# Side-chain changes in a minibinder against an ABM domain-containing protein

The starting design is a 94-residue helical minibinder that lies with its third and fourth helices against the target, an ABM domain-containing protein from Actinomycetes. Nothing here is measured in the lab: structures and effects alike are computed.

Target sequence: MANRLRIAVFYRAPETDPGAVERVYHEVSATMKGTAGLAGNELLHDVLDPAGYVVLSEWTDLAAFQAWDTSPGHRSTSPLDEFQDLDPARRKSFALWEVIAGY

Starting binder sequence: HLTRRERIRRELIFAFQAAIEALRDDPELAEEAESLFRAVINSPHPDEKILRRLNRLAFRLAIYLLTEKDPTKAAILRRVAELMADYIAEAARD

In silico complex, binder last:
Amino acid sequence: MANRLRIAVFYRAPETDPGAVERVYHEVSATMKGTAGLAGNELLHDVLDPAGYVVLSEWTDLAAFQAWDTSPGHRSTSPLDEFQDLDPARRKSFALWEVIAGY
Amino acid sequence: HLTRRERIRRELIFAFQAAIEALRDDPELAEEAESLFRAVINSPHPDEKILRRLNRLAFRLAIYLLTEKDPTKAAILRRVAELMADYIAEAARD
Repeated sequence: MANRLRIAVFYRAPETDPGAVERVYHEVSATMKGTAGLAGNELLHDVLDPAGYVVLSEWTDLAAFQAWDTSPGHRSTSPLDEFQDLDPARRKSFALWEVIAGY
Repeated sequence: HLTRRERIRRELIFAFQAAIEALRDDPELAEEAESLFRAVINSPHPDEKILRRLNRLAFRLAIYLLTEKDPTKAAILRRVAELMADYIAEAARD
């Protein structure tokens, strides 16, 4: 039995358009409705950094995510890509976790 | 004297070559890696577009590594991914 996969992608809204990440997140998420194995899709706003955001997705397993990730439509550039957070302290604008326990 | 960014860039160039060969079984990912490798060679001072491409490739390699069973191949891909993260961090400080 495969564990659920959680994926975070970190974004930063530009000073000139503080609503950009929210707006584009909704546009992207509308296209993802009904995606097989997508168990969660949330936008998080950093309470300590007004420009910081995370799109947090949850997938039923790695195989479901890989099927979506390798589909022809997904391999194209996402409109969220331009907002990827390049903060040097973070080094990577993404994180991947397997869920190994919960209550 | 090479800066930290320039030293990481040199190591990244060599690591890219090994990674492209290691990715032969995924021609689309290998092609993306080769294209980005050329961009890194041609741009000693990468712009944000190149840095975001490096980050996207690092993400794709992280996914690839989740199921890679060959430890030699995994080590090659892990090294280039870590060098990309280091390079992004050093270049973004500029």

On helix 3, binder Phe59, Ala62, Ile63 and Leu66 cover a hydrophobic patch made of target Ile7, Leu62, Phe65, Phe94 and Leu96. Binder Arg52, Asn55 and Arg56 make polar contacts with target Asp81, Glu82, Gln84 and Ser93. Helix 4 runs along the target loop bearing Pro88, Arg91 and Lys92. Each step mutates the baseline, meaning the best binder so far, and is compared with it.

## 1. p.Ala62Pro and p.Leu66Gly

The model suggests that p.Ala62Pro with p.Leu66Gly lowers affinity for the target. Binder Ala62 rests on target Phe94, whereas proline holds no steady contact. Binder Leu66 leans on target Leu62, which glycine only grazes. Both new residues also tend to destabilize helices, so either could be responsible. The starting design remains the baseline.

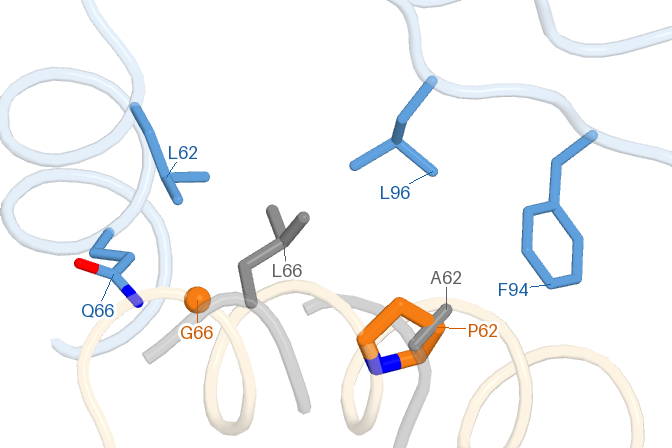
Mutations p.Ala62Pro and p.Leu66Gly near target Leu62, Gln66, Phe94 and Leu96, with old side chains gray, new ones orange and target residues blue. Each close-up shows one of several predicted models, with close polar atoms joined by dashes; the discussion ignores those that don't recur across predictions.

## 2. p.Glu48Arg and p.Thr67Ser

The p.Glu48Arg, p.Thr67Ser variant is predicted to bind the target better. On helix 3, binder Arg48 lies against target Leu86 as the glutamate does, and Ser67, like the threonine, only brushes target Leu62. A positive charge may suit the nearby acidic target Asp81 and Glu82, but the contacts show no clear cause, and neither mutation is tested alone. Both enter the baseline.

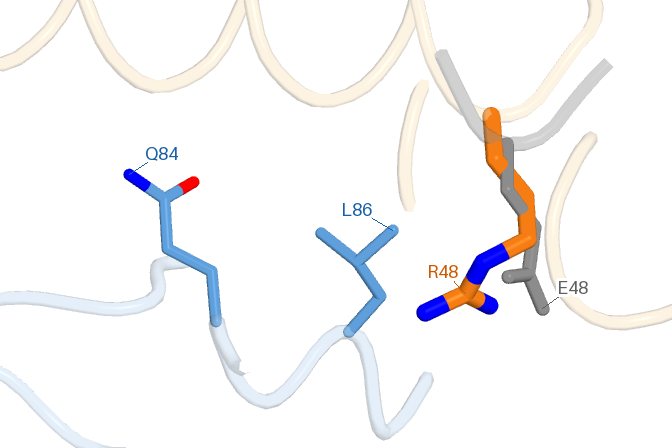
Mutation p.Glu48Arg beside target Gln84 and Leu86.

## 3. p.Ala58Asp

The computed outcome of p.Ala58Asp for engagement of the target is an improvement. Binder Ala58, on helix 3, touches only target Phe94. Aspartate keeps that contact and also reaches target Lys92, forming a salt bridge. Pairing a charge at the edge of the hydrophobic patch probably explains the gain, and Asp58 is carried forward.

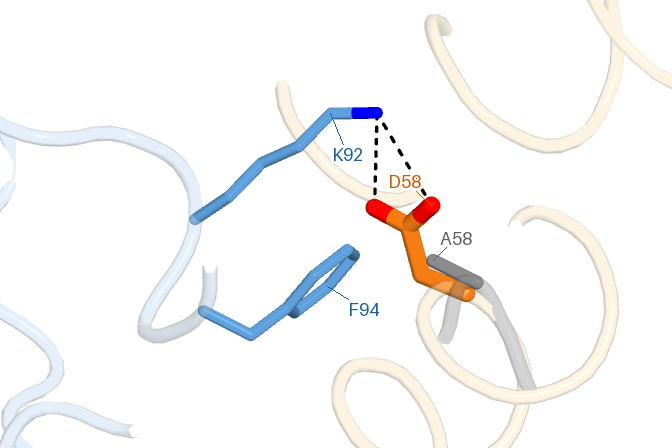
Mutation p.Ala58Asp with target Lys92 and Phe94.

## 4. p.Asp58Asn and p.Ala85Trp

In the p.Asp58Asn, p.Ala85Trp variant, the predicted interaction with the target is greatly weakened. Neutral Asn58 stays against target Phe94 but gives up the salt bridge to target Lys92. On helix 4, Trp85 meets target Arg91 and Lys92 as alanine does, but with far more bulk, and binder Glu82 loses its bonds to target Arg91. Lost charge pairing and crowding may both contribute. Neither mutation is kept.

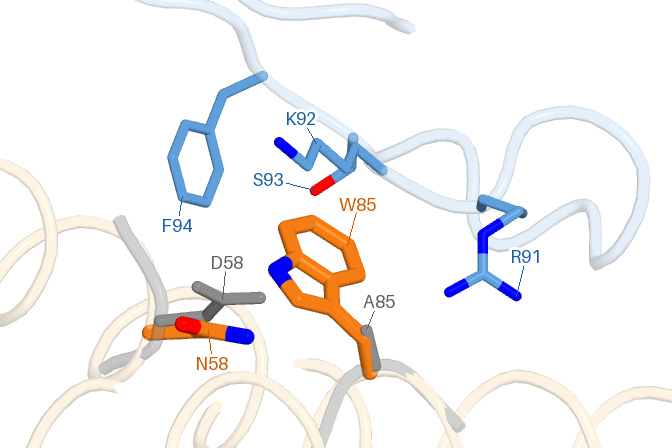
Mutations p.Asp58Asn and p.Ala85Trp among target Arg91, Lys92, Ser93 and Phe94.

## 5. p.Phe59Val

The model suggests that p.Phe59Val leaves affinity far lower than before. The ring of binder Phe59 spans target Ile7, Phe65, Phe94 and Leu96, while the short, branched valine reaches only Phe94. Binder Ile63 also loses touch with target Leu96. The hydrophobic center of the interface appears underfilled, and Phe59 stays.

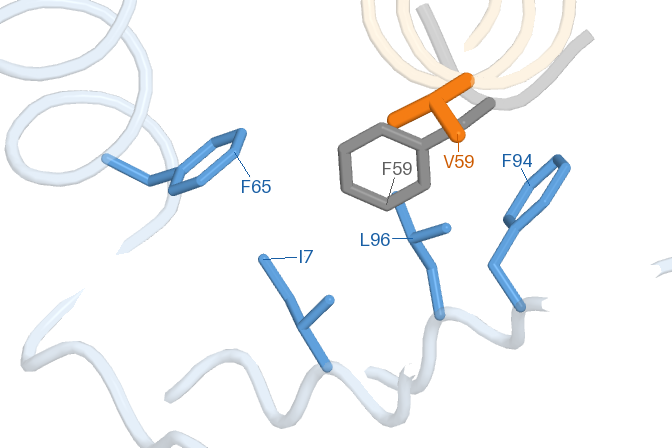
Mutation p.Phe59Val facing target Ile7, Phe65, Phe94 and Leu96.

## 6. p.Arg56Lys

The p.Arg56Lys variant is expected to bind the target better. In the current baseline, binder Arg56 on helix 3 hydrogen-bonds to the backbone of target Ser76 but no longer has its original salt bridge to target Asp81. Lysine makes both contacts. The charge is unchanged, so the benefit plausibly comes from how the shorter side chain places it. Lys56 joins the baseline.

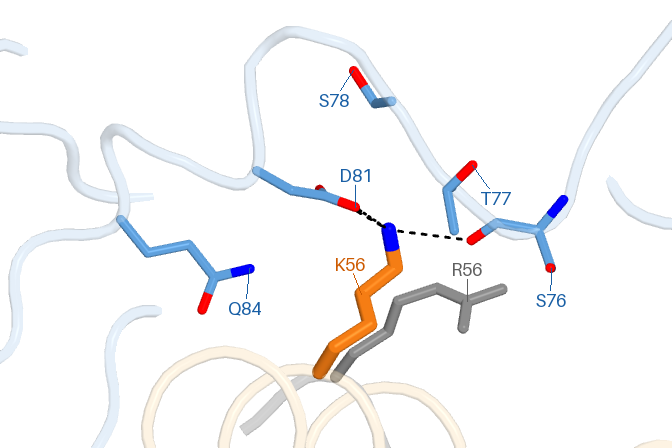
Mutation p.Arg56Lys near target Ser76, Thr77, Ser78 and Asp81.

## 7. p.Ala85Phe

For engagement of the target, the predicted outcome of p.Ala85Phe is a large loss. Binder Ala85 sits against target Arg91 and Lys92, whereas the phenylalanine ring lies against target Pro88 and Lys92. On helix 3, binder Leu51 and Arg52 shed contacts, which suggests that the ring pushes the binder out of its fit. Bulk at position 85 may therefore account for some or all of the loss in step 4. Ala85 is retained.

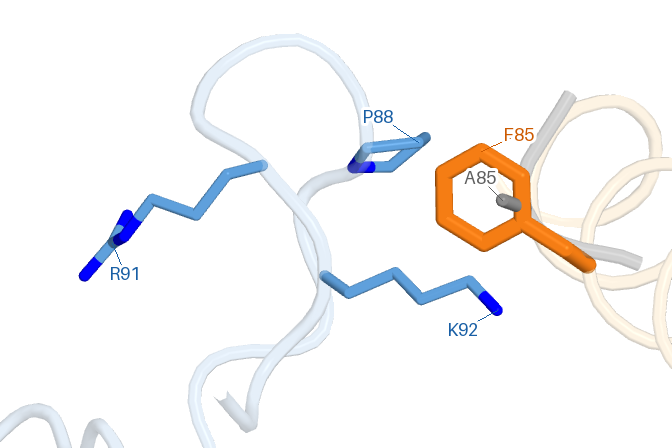
Mutation p.Ala85Phe against target Pro88, Arg91 and Lys92.

## 8. p.Glu82Asp and p.Ala89Asp

With p.Glu82Asp and p.Ala89Asp, the modelled interaction with the target is much weaker. On helix 4, binder Glu82 forms salt bridges to target Arg91 and Lys92, while aspartate, one carbon shorter, scarcely reaches Arg91. Binder Asp89 keeps the alanine's contact with target Pro88 and adds its own salt bridge to target Arg91. That bridge evidently does not rescue the variant, though the two effects cannot be separated. The baseline is unchanged.

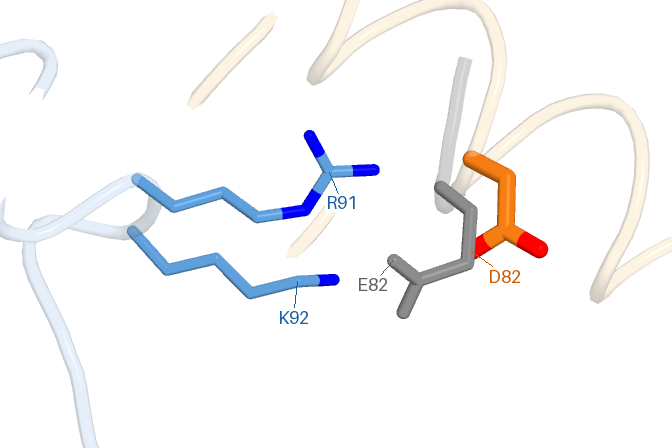
Mutation p.Glu82Asp with target Arg91 and Lys92.

## 9. p.Arg93Gln

The model suggests that p.Arg93Gln leaves affinity about where it was. Near the end of helix 4, both arginine and glutamine rest against target Pro88. The contact seems to need no positive charge, as fits a nonpolar partner. The baseline keeps Arg93.

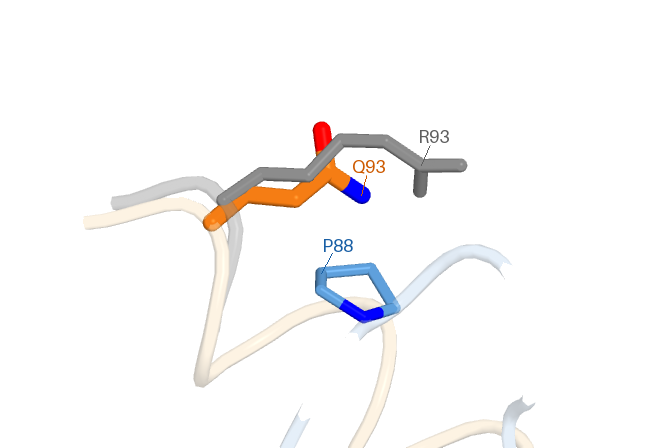
Mutation p.Arg93Gln next to target Pro88.

## 10. p.Phe59Met and p.Ala81Asp

The p.Phe59Met, p.Ala81Asp variant is predicted to bind the target worse. Methionine, like valine, retains only target Phe94 among the partners of binder Phe59. On helix 4, binder Asp81 forms a salt bridge with target Lys92, which the alanine hardly touches. Given step 5, removal of the aromatic ring is the likelier cause, although it is not isolated here. Both mutations are dropped.

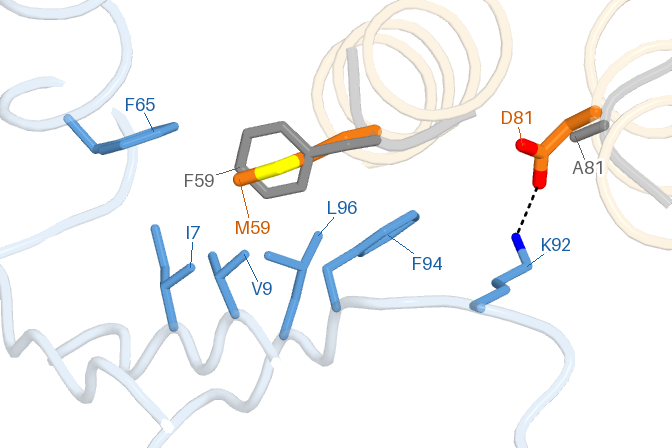
Mutations p.Phe59Met and p.Ala81Asp with target Ile7, Phe65, Lys92, Phe94 and Leu96.

## 11. p.Lys56Tyr and p.Asp86Gln

The computed outcome of p.Lys56Tyr with p.Asp86Gln is a large loss of engagement. Binder Tyr56 hydrogen-bonds to target Asp69, replacing the lysine's links to target Ser76 and Asp81. On helix 4, binder Asp86 pairs with target Arg91, whereas glutamine finds no lasting partner. Each mutation removes a salt bridge, so either or both could be the cause. Neither is carried forward.

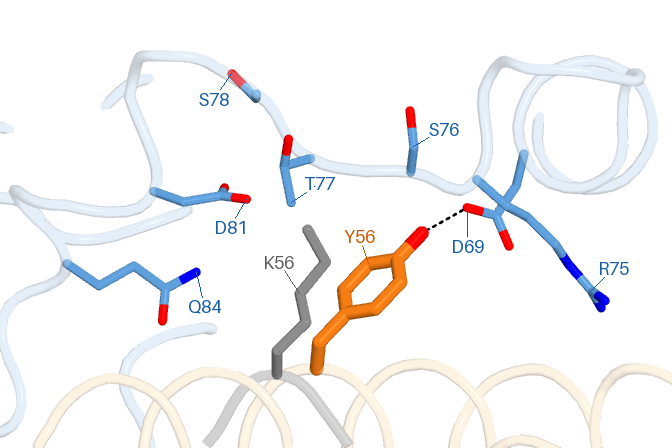
Mutation p.Lys56Tyr near target Asp69, Arg75, Ser76 and Asp81.

## 12. p.Leu51Phe

In the p.Leu51Phe variant, the predicted interaction with the target is weakened. Binder Leu51, early in helix 3, nestles against target Leu86. The larger phenylalanine makes only glancing contact there, and binder Arg52 loses its contact with the same residue. Shape seems to matter more than added hydrophobic area at this site, and Leu51 stays.

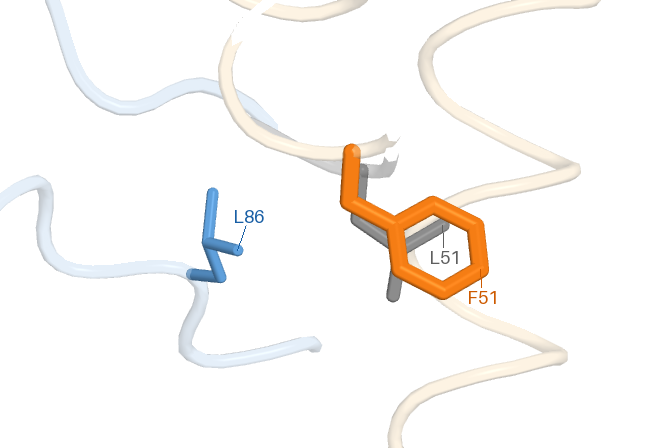
Mutation p.Leu51Phe beside target Leu86.

## 13. p.Arg52Ile and p.Asn55Ala

The model suggests that p.Arg52Ile with p.Asn55Ala raises affinity for the target. Binder Arg52 hydrogen-bonds to the backbone of target Glu82, and binder Asn55 to target Gln84 and Ser93. These bonds disappear: Ile52 lies against target Asp81 and Glu82, and Ala55 only skims the surface. However, binder Arg48 now hydrogen-bonds to the backbone of target Glu82 and Gln84, and binder Ile88 meets target Leu86.

The smaller side chains may let their neighbors settle into place while burying fewer polar groups. Neither mutation can be credited alone, and both enter the baseline.

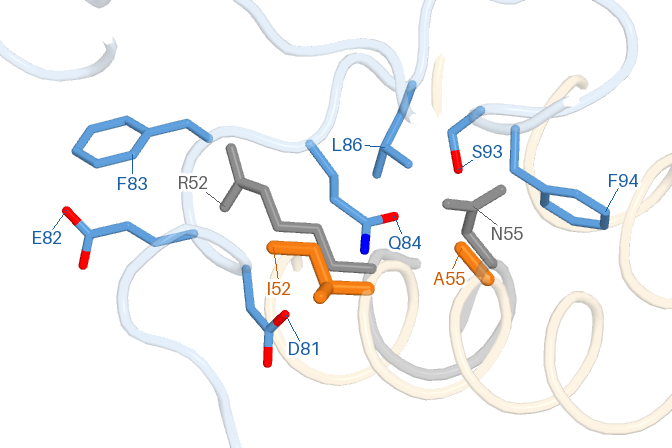
Mutations p.Arg52Ile and p.Asn55Ala near target Asp81, Glu82, Gln84, Leu86 and Ser93.

## 14. p.Ser35Arg

The p.Ser35Arg variant is expected to bind the target about as well as the baseline. Binder position 35 is on helix 2, where neither serine nor arginine makes lasting contact with the target, which probably explains the indifference. Ser35 is retained.

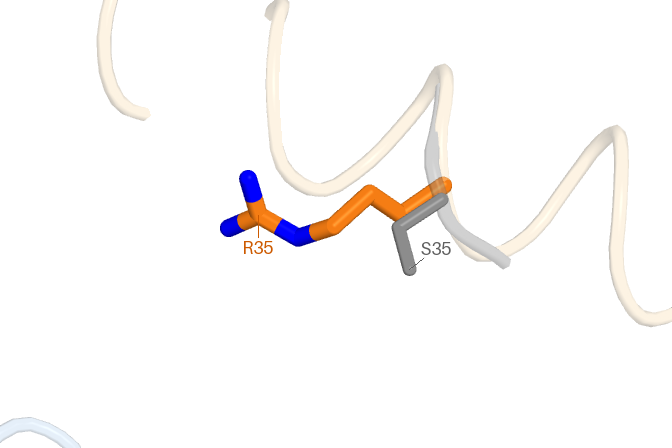
Mutation p.Ser35Arg, with no target residue close enough to be drawn.

## 15. p.Arg60His and p.Ala85Ser

The predicted outcome of p.Arg60His with p.Ala85Ser is essentially no change in engagement. Binder Arg60, on helix 3, only brushes target His74 and Arg75, while histidine leans on Arg75 and hydrogen-bonds to target Asp69. Binder Ser85 turns the alanine's nonpolar contact with target Lys92 into a hydrogen bond. Such bonds may gain little over those the same groups make with water. Neither mutation is adopted.

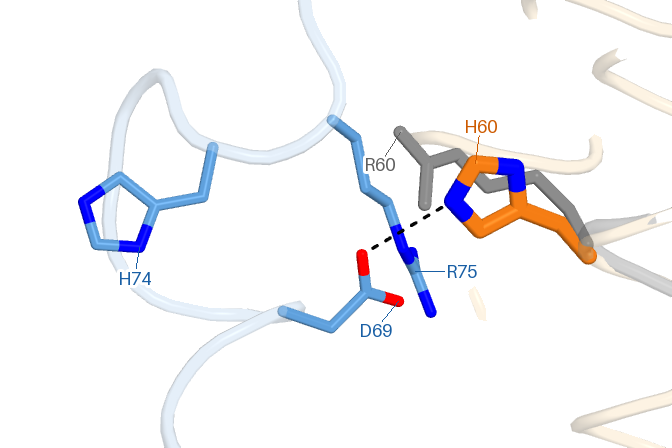
Mutation p.Arg60His with target Asp69, His74 and Arg75.

## 16. p.Asp47Pro and p.Ala85Ser

In the p.Asp47Pro, p.Ala85Ser variant, the modelled interaction with the target is preserved. Binder position 47, in the loop before helix 3, has no steady target contact as either residue. Binder Ser85 again hydrogen-bonds to target Lys92. Together with the tryptophan and phenylalanine results, this suggests that size matters more than polarity at position 85. The baseline stands.

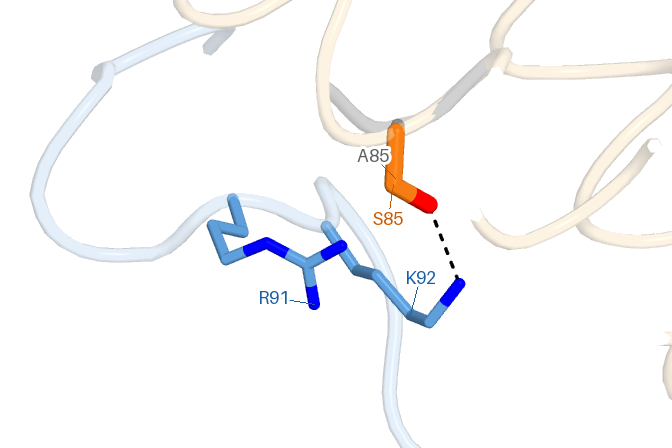
Mutation p.Ala85Ser beside target Arg91 and Lys92.

## 17. p.Ala92Met

The model suggests that p.Ala92Met leaves affinity far lower than before. Binder Ala92, near the end of helix 4, sits against target Pro88, but methionine holds no stable contact. Binder Asp58 and Ala85 also lose close contact with target Lys92, and binder Phe59 with target Leu96. The longer side chain probably does not fit and shifts the whole binder. Ala92 stays.

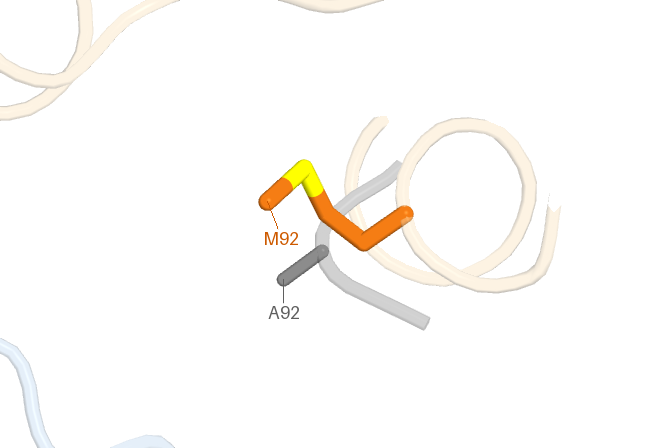
Mutation p.Ala92Met, with the old binder laid onto the new pose and no target residue close enough to be drawn.

## The final design and what the target favors

The best design is the baseline reached in step 13, carrying p.Glu48Arg, p.Arg52Ile, p.Asn55Ala, p.Arg56Lys, p.Ala58Asp and p.Thr67Ser. It is predicted to bind far better than the starting design, and its interface is modelled with confidence.

Final binder sequence: HLTRRERIRRELIFAFQAAIEALRDDPELAEEAESLFRAVINSPHPDRKILIRLAKLDFRLAIYLLSEKDPTKAAILRRVAELMADYIAEAARD

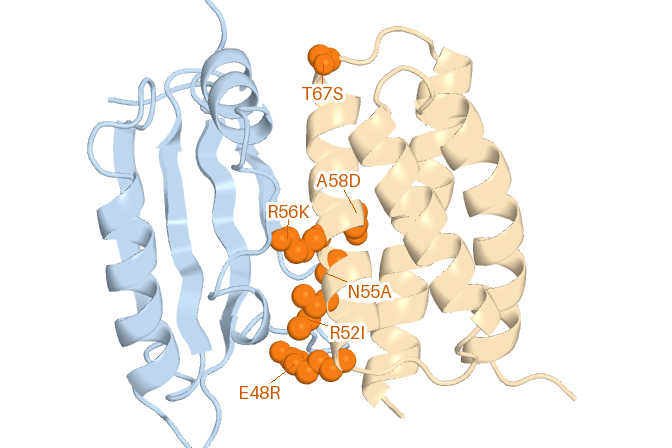
The final complex, with the target pale blue, the binder pale orange and side chains that differ from the start as orange spheres.

The predictions favor an aromatic anchor at binder position 59, filling the patch of target Ile7, Phe65, Phe94 and Leu96, with binder Ala62, Ile63 and Leu66 alongside and binder Leu51 against target Leu86. Around this core they favor well-placed charges: binder Lys56 for target Asp81, binder Asp58 for target Lys92, and binder Glu82 for target Arg91 and Lys92. Binder Arg48, Ile52 and Ala55 suit the stretch from target Asp81 to Leu86, though each is tested only with a second mutation.

Where helix 4 meets the target loop from Pro88 to Lys92, the predictions favor small side chains, with alanine or serine at binder position 85 and alanine at 92. They argue against bulk at either site, against phenylalanine at 51 and against losing the ring at 59. Less certainly, they disfavor helix-breaking residues at 62 and 66 and the removal of established salt bridges.